# Reading a binder's interface with a RelE/ParE-family toxin, one substitution at a time

A tryptophan lies exposed on a helix of this target, with a phenylalanine and a histidine from the same helix close by and a loop carrying two adjacent arginines alongside. The site therefore offers a binder two kinds of surface, one greasy and aromatic, the other strongly positive. The target is a type II toxin-antitoxin system toxin of the RelE/ParE family, from Planctomycetia; in such systems a partner antitoxin protein normally holds the toxin in check. Every structure and every binding outcome described here comes out of a model, and none was measured at the bench.

Target sequence: MAHTVIVFPQARADVRRNAEWLRRHFSARSADRWNDGIIAAIQTLANSPERCPQADEADDLGIDLRVLLSGRRPQVFRILFTFDAITVNVHRVRHAAQDRLTEDDI

Starting binder, a minibinder of 81 residues: SLAEEIFERLEKSPEGSEVIRKILEAGTKEEFYKQQDKLLDLVEENLPPSLSEEEKYVQLAHFAFAAEDMWEEGQAERAAQ

In silico complex, binder last:
Amino acid sequence: MAHTVIVFPQARADVRRNAEWLRRHFSARSADRWNDGIIAAIQTLANSPERCPQADEADDLGIDLRVLLSGRRPQVFRILFTFDAITVNVHRVRHAAQDRLTEDDI
Amino acid sequence: SLAEEIFERLEKSPEGSEVIRKILEAGTKEEFYKQQDKLLDLVEENLPPSLSEEEKYVQLAHFAFAAEDMWEEGQAERAAQ
């Protein structure tokens, strides 16, 4: 029933990069709140990851890449993942305004 | 700062002051989000047209976080009463 959620190194770096950006431009409090929200959203994928729609890039990449939107304007992020029967693999965490993923991003 | 100037302008306007009050008083997350969106609309209307897209993004993010802080302050005030 519950999936094991694995966050890939590139997704961890995505989260760290935005948290560092928020810390520099705003505050540790703002960065920590955002970070906690992203982690909580990722953890929801342990249950029913199939509820999430395919990302726009999925057909071009030839994989069942799913997207969960997390956050509030203007800090809306795409949590991009794949899954199988027992595991969720989080590939990237990209700001919603960033360009579509390519094979190099996976 | 630009953020202080915009906030002062909004505080003095009927529309801005009402939104700020409703943020402080919001009893549910849904009420808060509605008012936060309105605040961001007002901020966006008051941004200098000369700002870069990155500068606009920073200003909007600042006010989104400020709204969260105001909501938390309002909740804390009511809990202390």

On the target, Trp21, His25, Phe26 and Ser30 belong to the helix, Arg72, Arg73, Pro74 and Gln75 form the loop, and Phe77 and His95 sit on strands. The binder meets them with two helices. Its helix 3 (Tyr33 to Glu44) faces the loop arginines, and its helix 4 (Tyr57 to Glu72) crosses the aromatic patch and ends near two more target arginines, Arg29 and Arg33. Each mutant below is compared with the parent, meaning the best design so far.

## Y33E

Tyr33 sits on the binder's helix 3, where its ring rests against the target's Arg72. The substitution replaces that ring with a negatively charged chain. Y33E on the target: a probable wash, by prediction, and the parent stays as it is. Glu33 still lies against Arg72 and its backbone gains a hydrogen bond there, while the binder's Ala61 loses its contact with the target's Pro74. No salt bridge appears, which may be why the new charge brings no predicted gain.

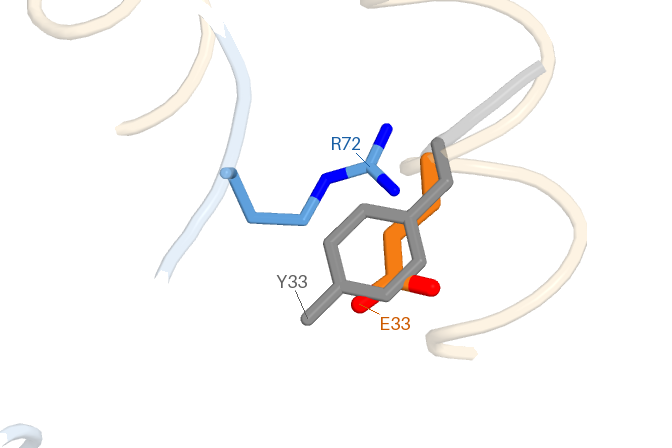
Y33E beside the target's Arg72, with the old side chain in gray, the new one in orange and the target in blue. Each close-up shows one of several predicted models, with close polar atoms joined by dashes; the text goes by what most predictions agree on, which may be fewer bonds.

## F65V + E72Q

Both positions are on the binder's helix 4. Phe65 packs against the target's Leu22, Phe26 and Ser30, and Glu72 forms salt bridges with the target's Arg29 and Arg33. Tried F65V + E72Q; binding to the target drops, per model, and the parent is kept. Neither new side chain is placed clearly enough to read its contacts. The mutant gives up both an aromatic ring and a negative charge, and either loss could plausibly hurt; the pair cannot say which does.

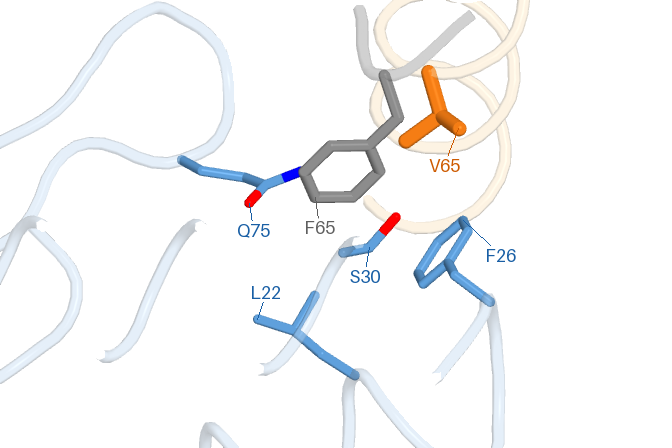
F65V near the target's Leu22, Phe26, Ser30 and Gln75.

## Y33F

This substitution returns to Tyr33 and removes only its hydroxyl, leaving the ring that covers the target's Arg72. Predicted binding after Y33F is about the same, and the parent does not change. Phe33 keeps the contact with Arg72, and Ala61 again loses Pro74. The hydroxyl made no listed contact in the parent, so its absence probably costs little.

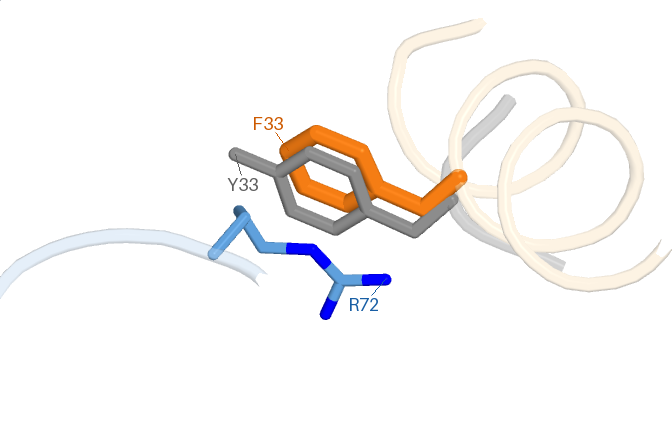
Y33F beside the target's Arg72.

## Q36F

Gln36, one helical turn from Tyr33, makes only a glancing contact with the target's Arg72. It is through Q36F that the binder is modified, and its predicted affinity for the target falls; the parent stands. Phe36 grazes Arg73 instead, and Ala61 loses Pro74. That last loss also accompanies both neutral mutants at position 33, so it is a poor explanation by itself. More likely, a large greasy ring finds too little to cover here to repay the loss of a polar side chain.

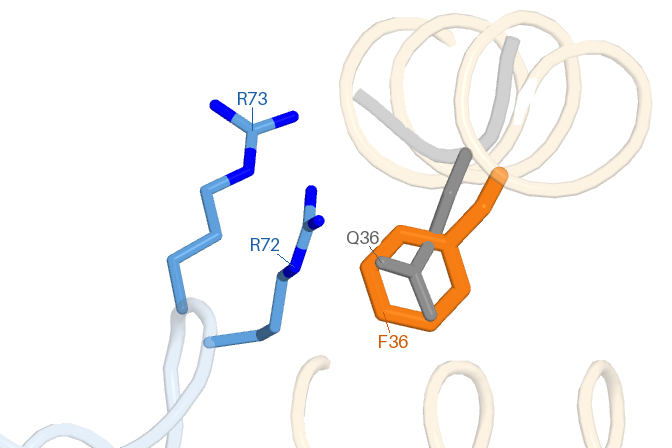
Q36F near the target's Arg72 and Arg73.

## V58T + E72D

Val58, on helix 4, packs on the target's Trp21, and Glu72 pairs with Arg29 and Arg33. Here the first becomes more polar and the second becomes shorter while keeping its charge. It would seem, from the model, that V58T + E72D leaves affinity for the target lower, so neither substitution is carried forward. Asp72 retains both salt bridges, whereas Thr58 makes only light contact with Trp21 and Phe26. The weakened greasy contact is a reasonable suspect, though the two changes were never separated.

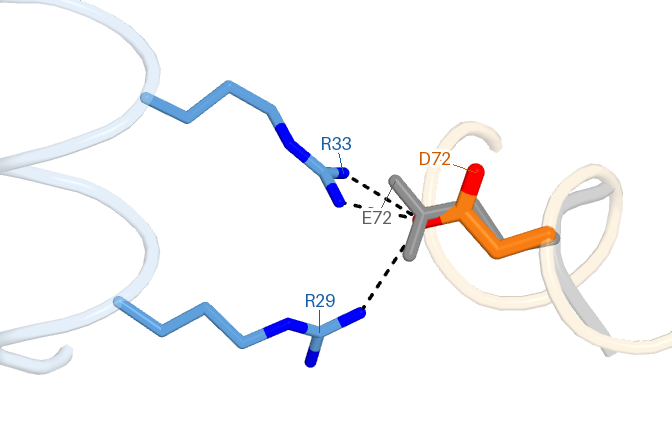
E72D near the target's Arg29 and Arg33.

## E68D

Glu68 lies on the arginine-facing end of helix 4, packed against the target's Arg33 and joined to it by a salt bridge. The substitution shortens the acid by one carbon. E68D on the target: a probable improvement, by prediction, and the mutant becomes the new parent. Asp68 makes the same two contacts with Arg33 as Glu68 did, so the contacts do not explain the gain.

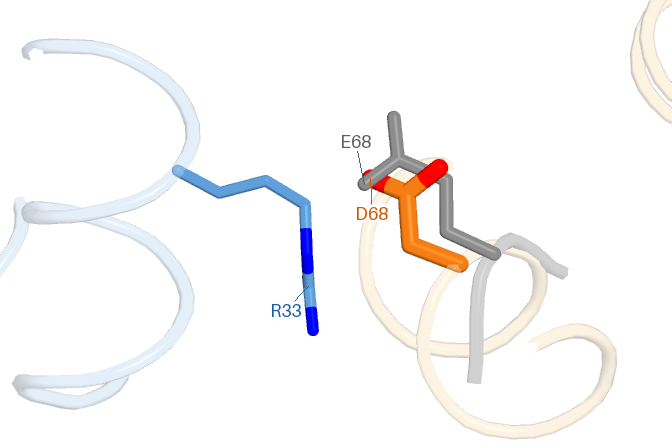
E68D beside the target's Arg33.

## L40V

Leu40, on helix 3, lays its greasy side chain along the target's Arg73. Tried L40V; binding to the target drops, per model, and the parent remains. Val40 hardly reaches Arg73, and the binder's Asp68 loses its salt bridge with Arg33. The simplest inference is that valine is too small to cover the arginine as leucine does.

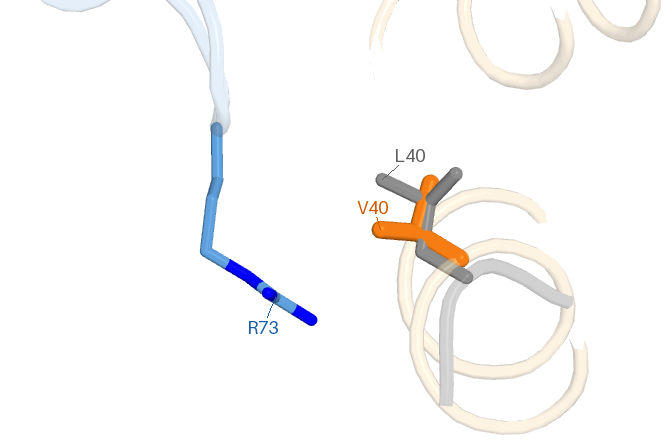
L40V beside the target's Arg73.

## E72R

Glu72 comes back, this time with its charge reversed. In the parent it holds salt bridges with the target's Arg29 and Arg33. Predicted binding after E72R is weaker, and the substitution is dropped. Arg72 of the binder packs on the target's Arg33, but now sets like charge against like, and neither salt bridge survives. Repulsion in an already positive corner is the probable cause.

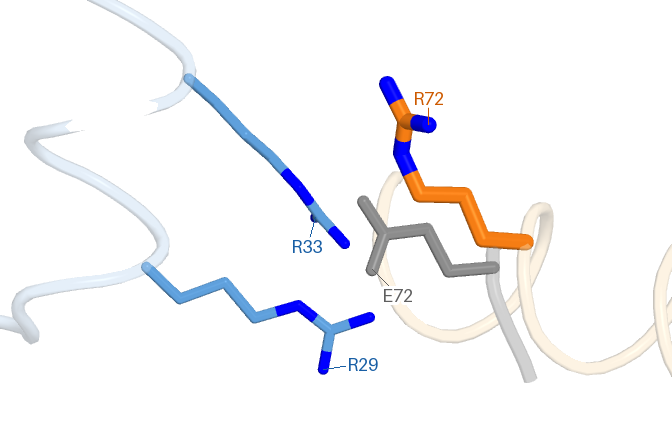
E72R near the target's Arg29 and Arg33.

## V58Y + D68T

In the current parent, Val58 touches the target's Trp21 and Phe26, while Asp68 packs on and pairs with Arg33. It is through V58Y + D68T that the binder is modified, and its predicted affinity for the target falls a long way; the parent is retained. Tyr58 touches the same two aromatic residues, Thr68 rests on Arg33 without a salt bridge, and the binder's Tyr57 loses Trp21. Crowding from the larger ring and the missing charge are both plausible causes, and this mutant cannot separate them.

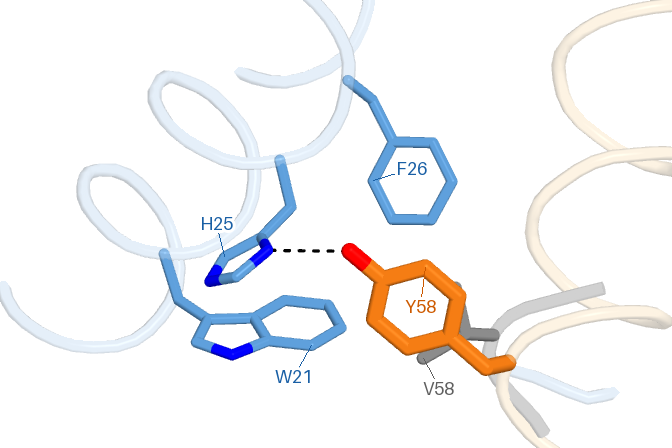
V58Y near the target's Trp21, His25 and Phe26.

## Y57F

Tyr57 is the binder's busiest aromatic residue. It packs on the target's Trp21, Pro74 and His95, and forms hydrogen bonds with Gln75 and His95. The substitution takes away just the hydroxyl. It would seem, from the model, that Y57F leaves affinity for the target much lower, and the parent stays. Phe57 still packs on Pro74, Gln75 and His95, but both hydrogen bonds and the Trp21 contact are gone. Unlike the hydroxyl of Tyr33, this one had polar partners, and losing them probably accounts for much of the drop.

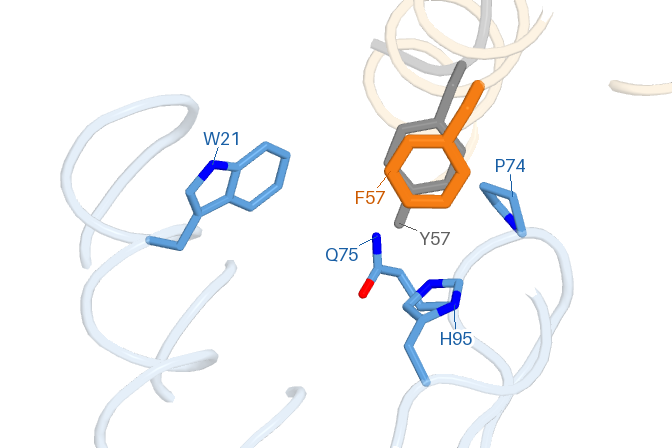
Y57F near the target's Trp21, Pro74, Gln75 and His95.

## L60V + F65Y

Leu60 packs on the target's Pro74, and Phe65 on Leu22, Phe26 and Ser30. One substitution trims a greasy side chain; the other adds a hydroxyl to a ring. L60V + F65Y on the target: a probable impairment, and a large one by prediction, so the parent is unchanged. The model places neither new side chain with confidence, and no contacts can be read. A polar group added in a greasy pocket may be unwelcome, but the shortened Leu60 could matter as well.

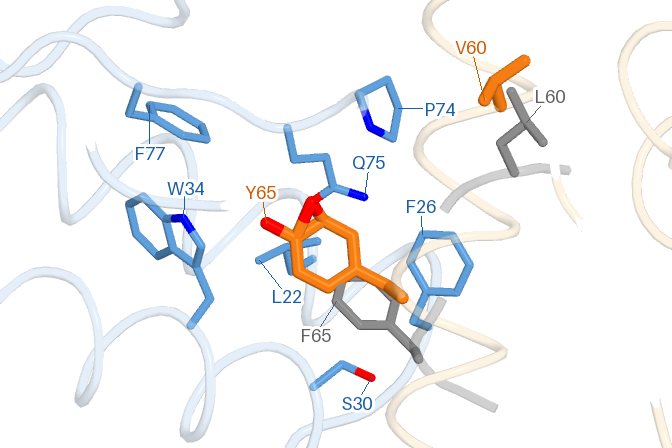
F65Y and L60V near the target's Leu22, Phe26, Ser30, Trp34, Pro74, Gln75 and Phe77.

## F65S

Now Phe65 changes alone, from a large ring to a small polar side chain. The parent's ring covers the target's Leu22, Phe26 and Ser30. Tried F65S; binding to the target drops steeply, per model, and the parent holds. Ser65 touches Phe26 and gains a hydrogen bond to Ser30, but contact with Leu22 is lost. One hydrogen bond evidently does not make up, in the prediction, for the greasy surface given up.

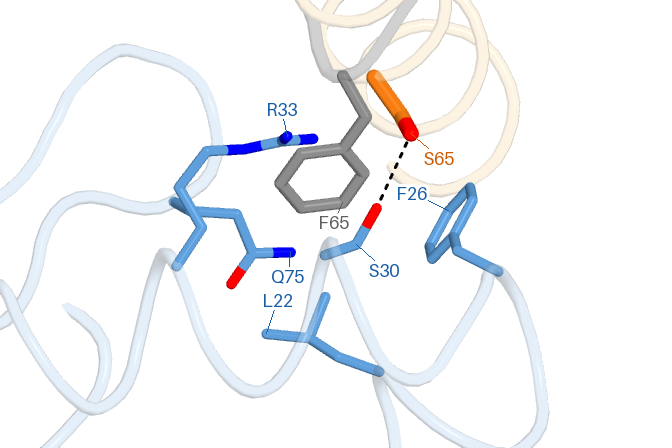
F65S near the target's Leu22, Phe26, Ser30, Arg33 and Gln75.

## L40T

Leu40 on the target's Arg73 is tested again, with a side chain that is both smaller and more polar. Predicted binding after L40T is weaker, and the parent is kept. Thr40 does still pack on Arg73, so contact alone is not enough. As with valine at this position, the likely shortfall is leucine's larger greasy surface.

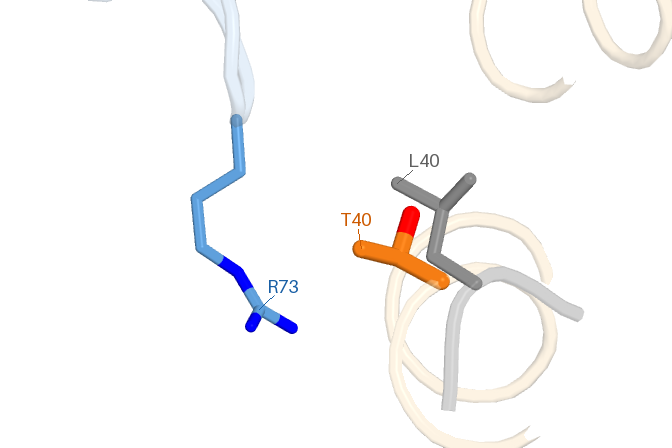
L40T beside the target's Arg73.

## L60M

Leu60 covers the target's Pro74, and methionine offers a greasy side chain of similar size but different shape. It is through L60M that the binder is modified, and its predicted affinity for the target falls; Leu60 stays in the parent. Met60 packs on Pro74 just as leucine did, so the contacts leave the drop unexplained.

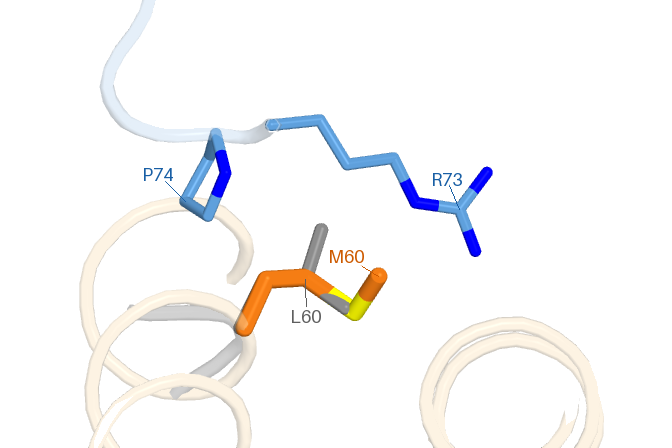
L60M near the target's Arg73 and Pro74.

## Y33W + D68S

Tyr33 rests on the target's Arg72, and Asp68 packs on and pairs with Arg33. The mutant enlarges the first ring and removes the acid. It would seem, from the model, that Y33W + D68S leaves affinity for the target lower, and the parent is unchanged. Trp33 keeps the Arg72 contact, while Ser68 only grazes Arg33 and has no charge to pair with it. The lost salt bridge is the more visible change, though the blame remains unproven.

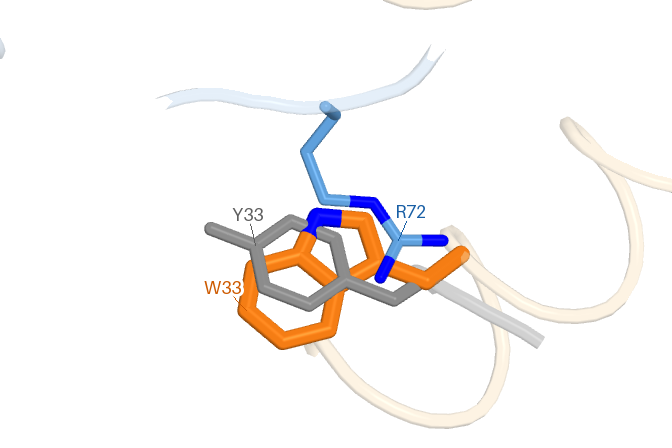
Y33W beside the target's Arg72.

## A61I

Ala61, in the middle of helix 4, makes small contacts with the target's Phe26 and Pro74. Isoleucine adds greasy bulk at that spot. A61I on the target: a probable improvement, by prediction, and the mutant becomes the parent. Ile61 packs on Trp21, Phe26 and Gln75. There are costs elsewhere in the binder: Tyr57 loses its hydrogen bond to Gln75, Phe65 its contact with Leu22, and Asp68 its packing on Arg33. Fuller cover of the aromatic patch probably outweighs them.

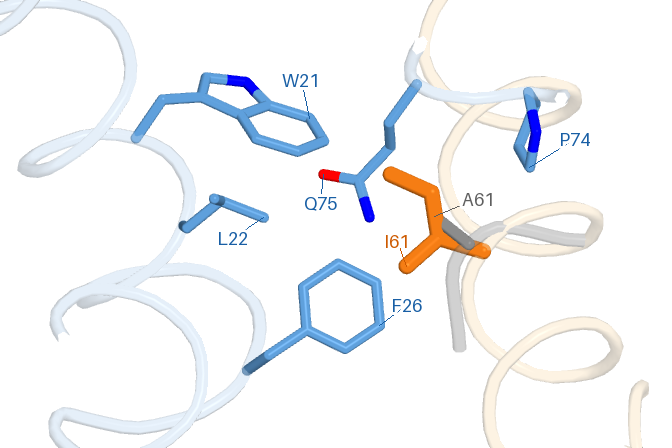
A61I near the target's Trp21, Leu22, Phe26, Pro74 and Gln75.

## A64R

Ala64, one turn further along helix 4, only skims the target's Arg73 and Pro74. The substitution sends out a long, positive side chain. Tried A64R; binding to the target holds about steady, per model, and the parent stays. Arg64 packs on Pro74 and forms hydrogen bonds with Gln75 and the backbone of Arg72, and the binder's Tyr57 gains contact with Gln75. But Arg64 also lies close to Arg72's like charge, which may cancel the benefit.

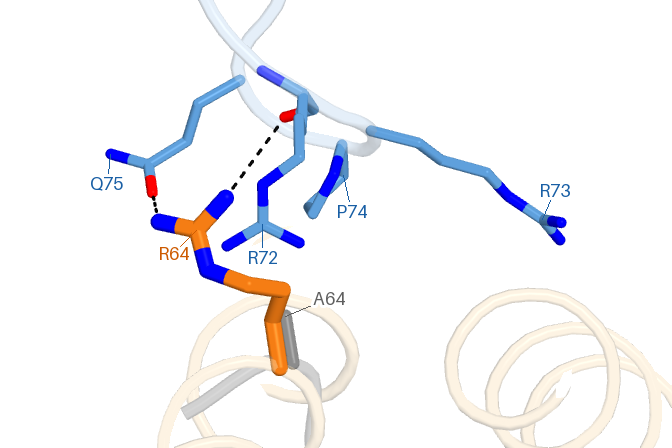
A64R near the target's Arg72, Arg73, Pro74 and Gln75.

## V58I + H62V

Val58 packs on the target's Trp21 and Phe26, and His62 on Phe26. One substitution extends a greasy side chain, and the other swaps a polar ring for a compact greasy one. Predicted binding after V58I + H62V is stronger, and both changes pass into the new parent. Ile58 packs on Trp21 and His25, Val62 keeps Phe26, and Tyr57 gains contact with Gln75. More greasy character facing the aromatic patch is a fair reading, with the credit left undivided.

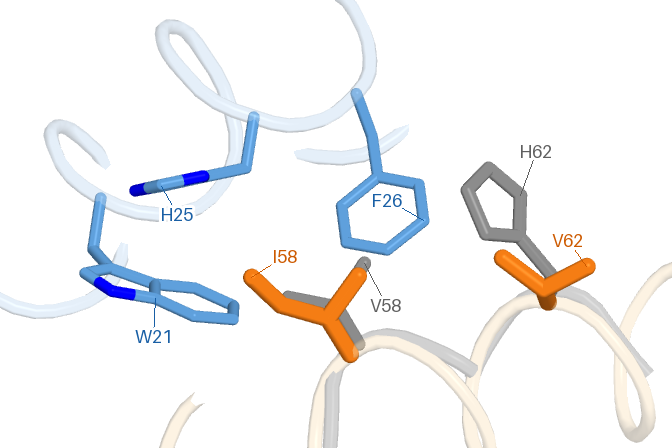
V58I and H62V near the target's Trp21, His25 and Phe26.

## Y57M + I61M

Tyr57 packs on the target's Trp21, Pro74, Gln75 and His95, with a hydrogen bond to His95; Ile61 packs on Trp21, Phe26 and Gln75. Both become methionine. It is through Y57M + I61M that the binder is modified, and its predicted affinity for the target falls sharply; the parent survives. Met57 keeps Trp21, Pro74 and His95 but has no hydrogen bond, and Met61 even adds Pro74. Val62 loses Phe26. The missing tyrosine hydroxyl is a likely contributor, in keeping with Y57F, but the pair leaves the share of Met61 open.

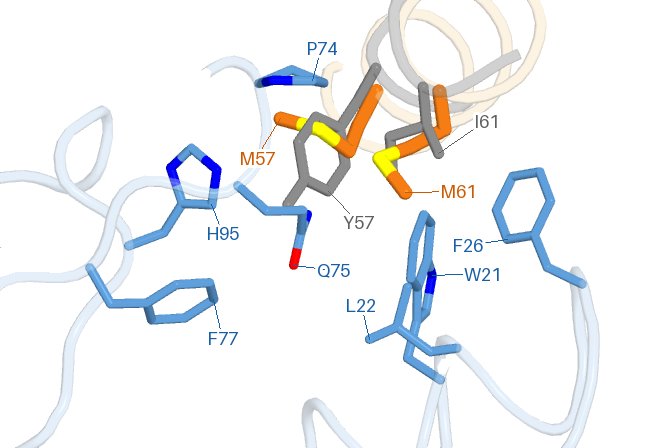
Y57M and I61M near the target's Trp21, Leu22, Phe26, Pro74, Gln75, Phe77 and His95.

## The best design

The best design is the parent that comes out of V58I + H62V. It carries E68D, A61I, V58I and H62V, and is predicted to bind far better than the starting binder.

Final binder: SLAEEIFERLEKSPEGSEVIRKILEAGTKEEFYKQQDKLLDLVEENLPPSLSEEEKYIQLIVFAFAADDMWEEGQAERAAQ

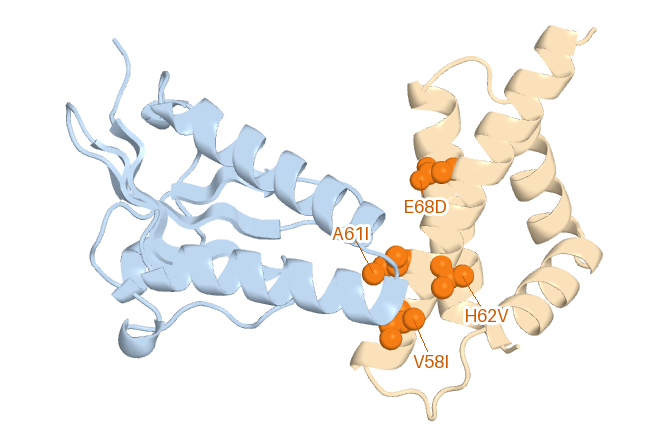
The whole final complex, with the target in pale blue, the binder in pale orange and the side chains that differ from the start as orange spheres.

## What this target wants from a binder

The predictions favor a greasy, well-filled face on helix 4 against the target's Trp21, Phe26 and Pro74. Position 61 gives the clearest case for added bulk, since isoleucine alone improves on alanine. Isoleucine at 58 and valine at 62 are favored as a pair. Position 65 wants phenylalanine: serine alone is strongly disfavored, and valine and tyrosine fare badly in company with other changes. Position 60 favors leucine over methionine.

Position 57 wants a tyrosine, whose ring meets the loop and whose hydroxyl finds polar partners; removing that hydroxyl alone is costly in the model.

On helix 3, leucine at 40 is favored over valine or threonine against the target's Arg73, and Asp37, Asp41 and Glu44, never varied here, supply negative charge to the loop arginines. Position 33 is tolerant, with glutamate and phenylalanine both ranking about level with tyrosine. Position 36 does not favor phenylalanine.

Near the target's Arg29 and Arg33, the predictions favor aspartate over glutamate at 68 and disfavor arginine at 72. The final model shows no confident contacts for these acids, so their exact role stays uncertain. What to avoid is clearer: positive charge facing the arginines at 72, lost greasy surface at 40 and 65, and any replacement of Tyr57 that gives up its hydroxyl.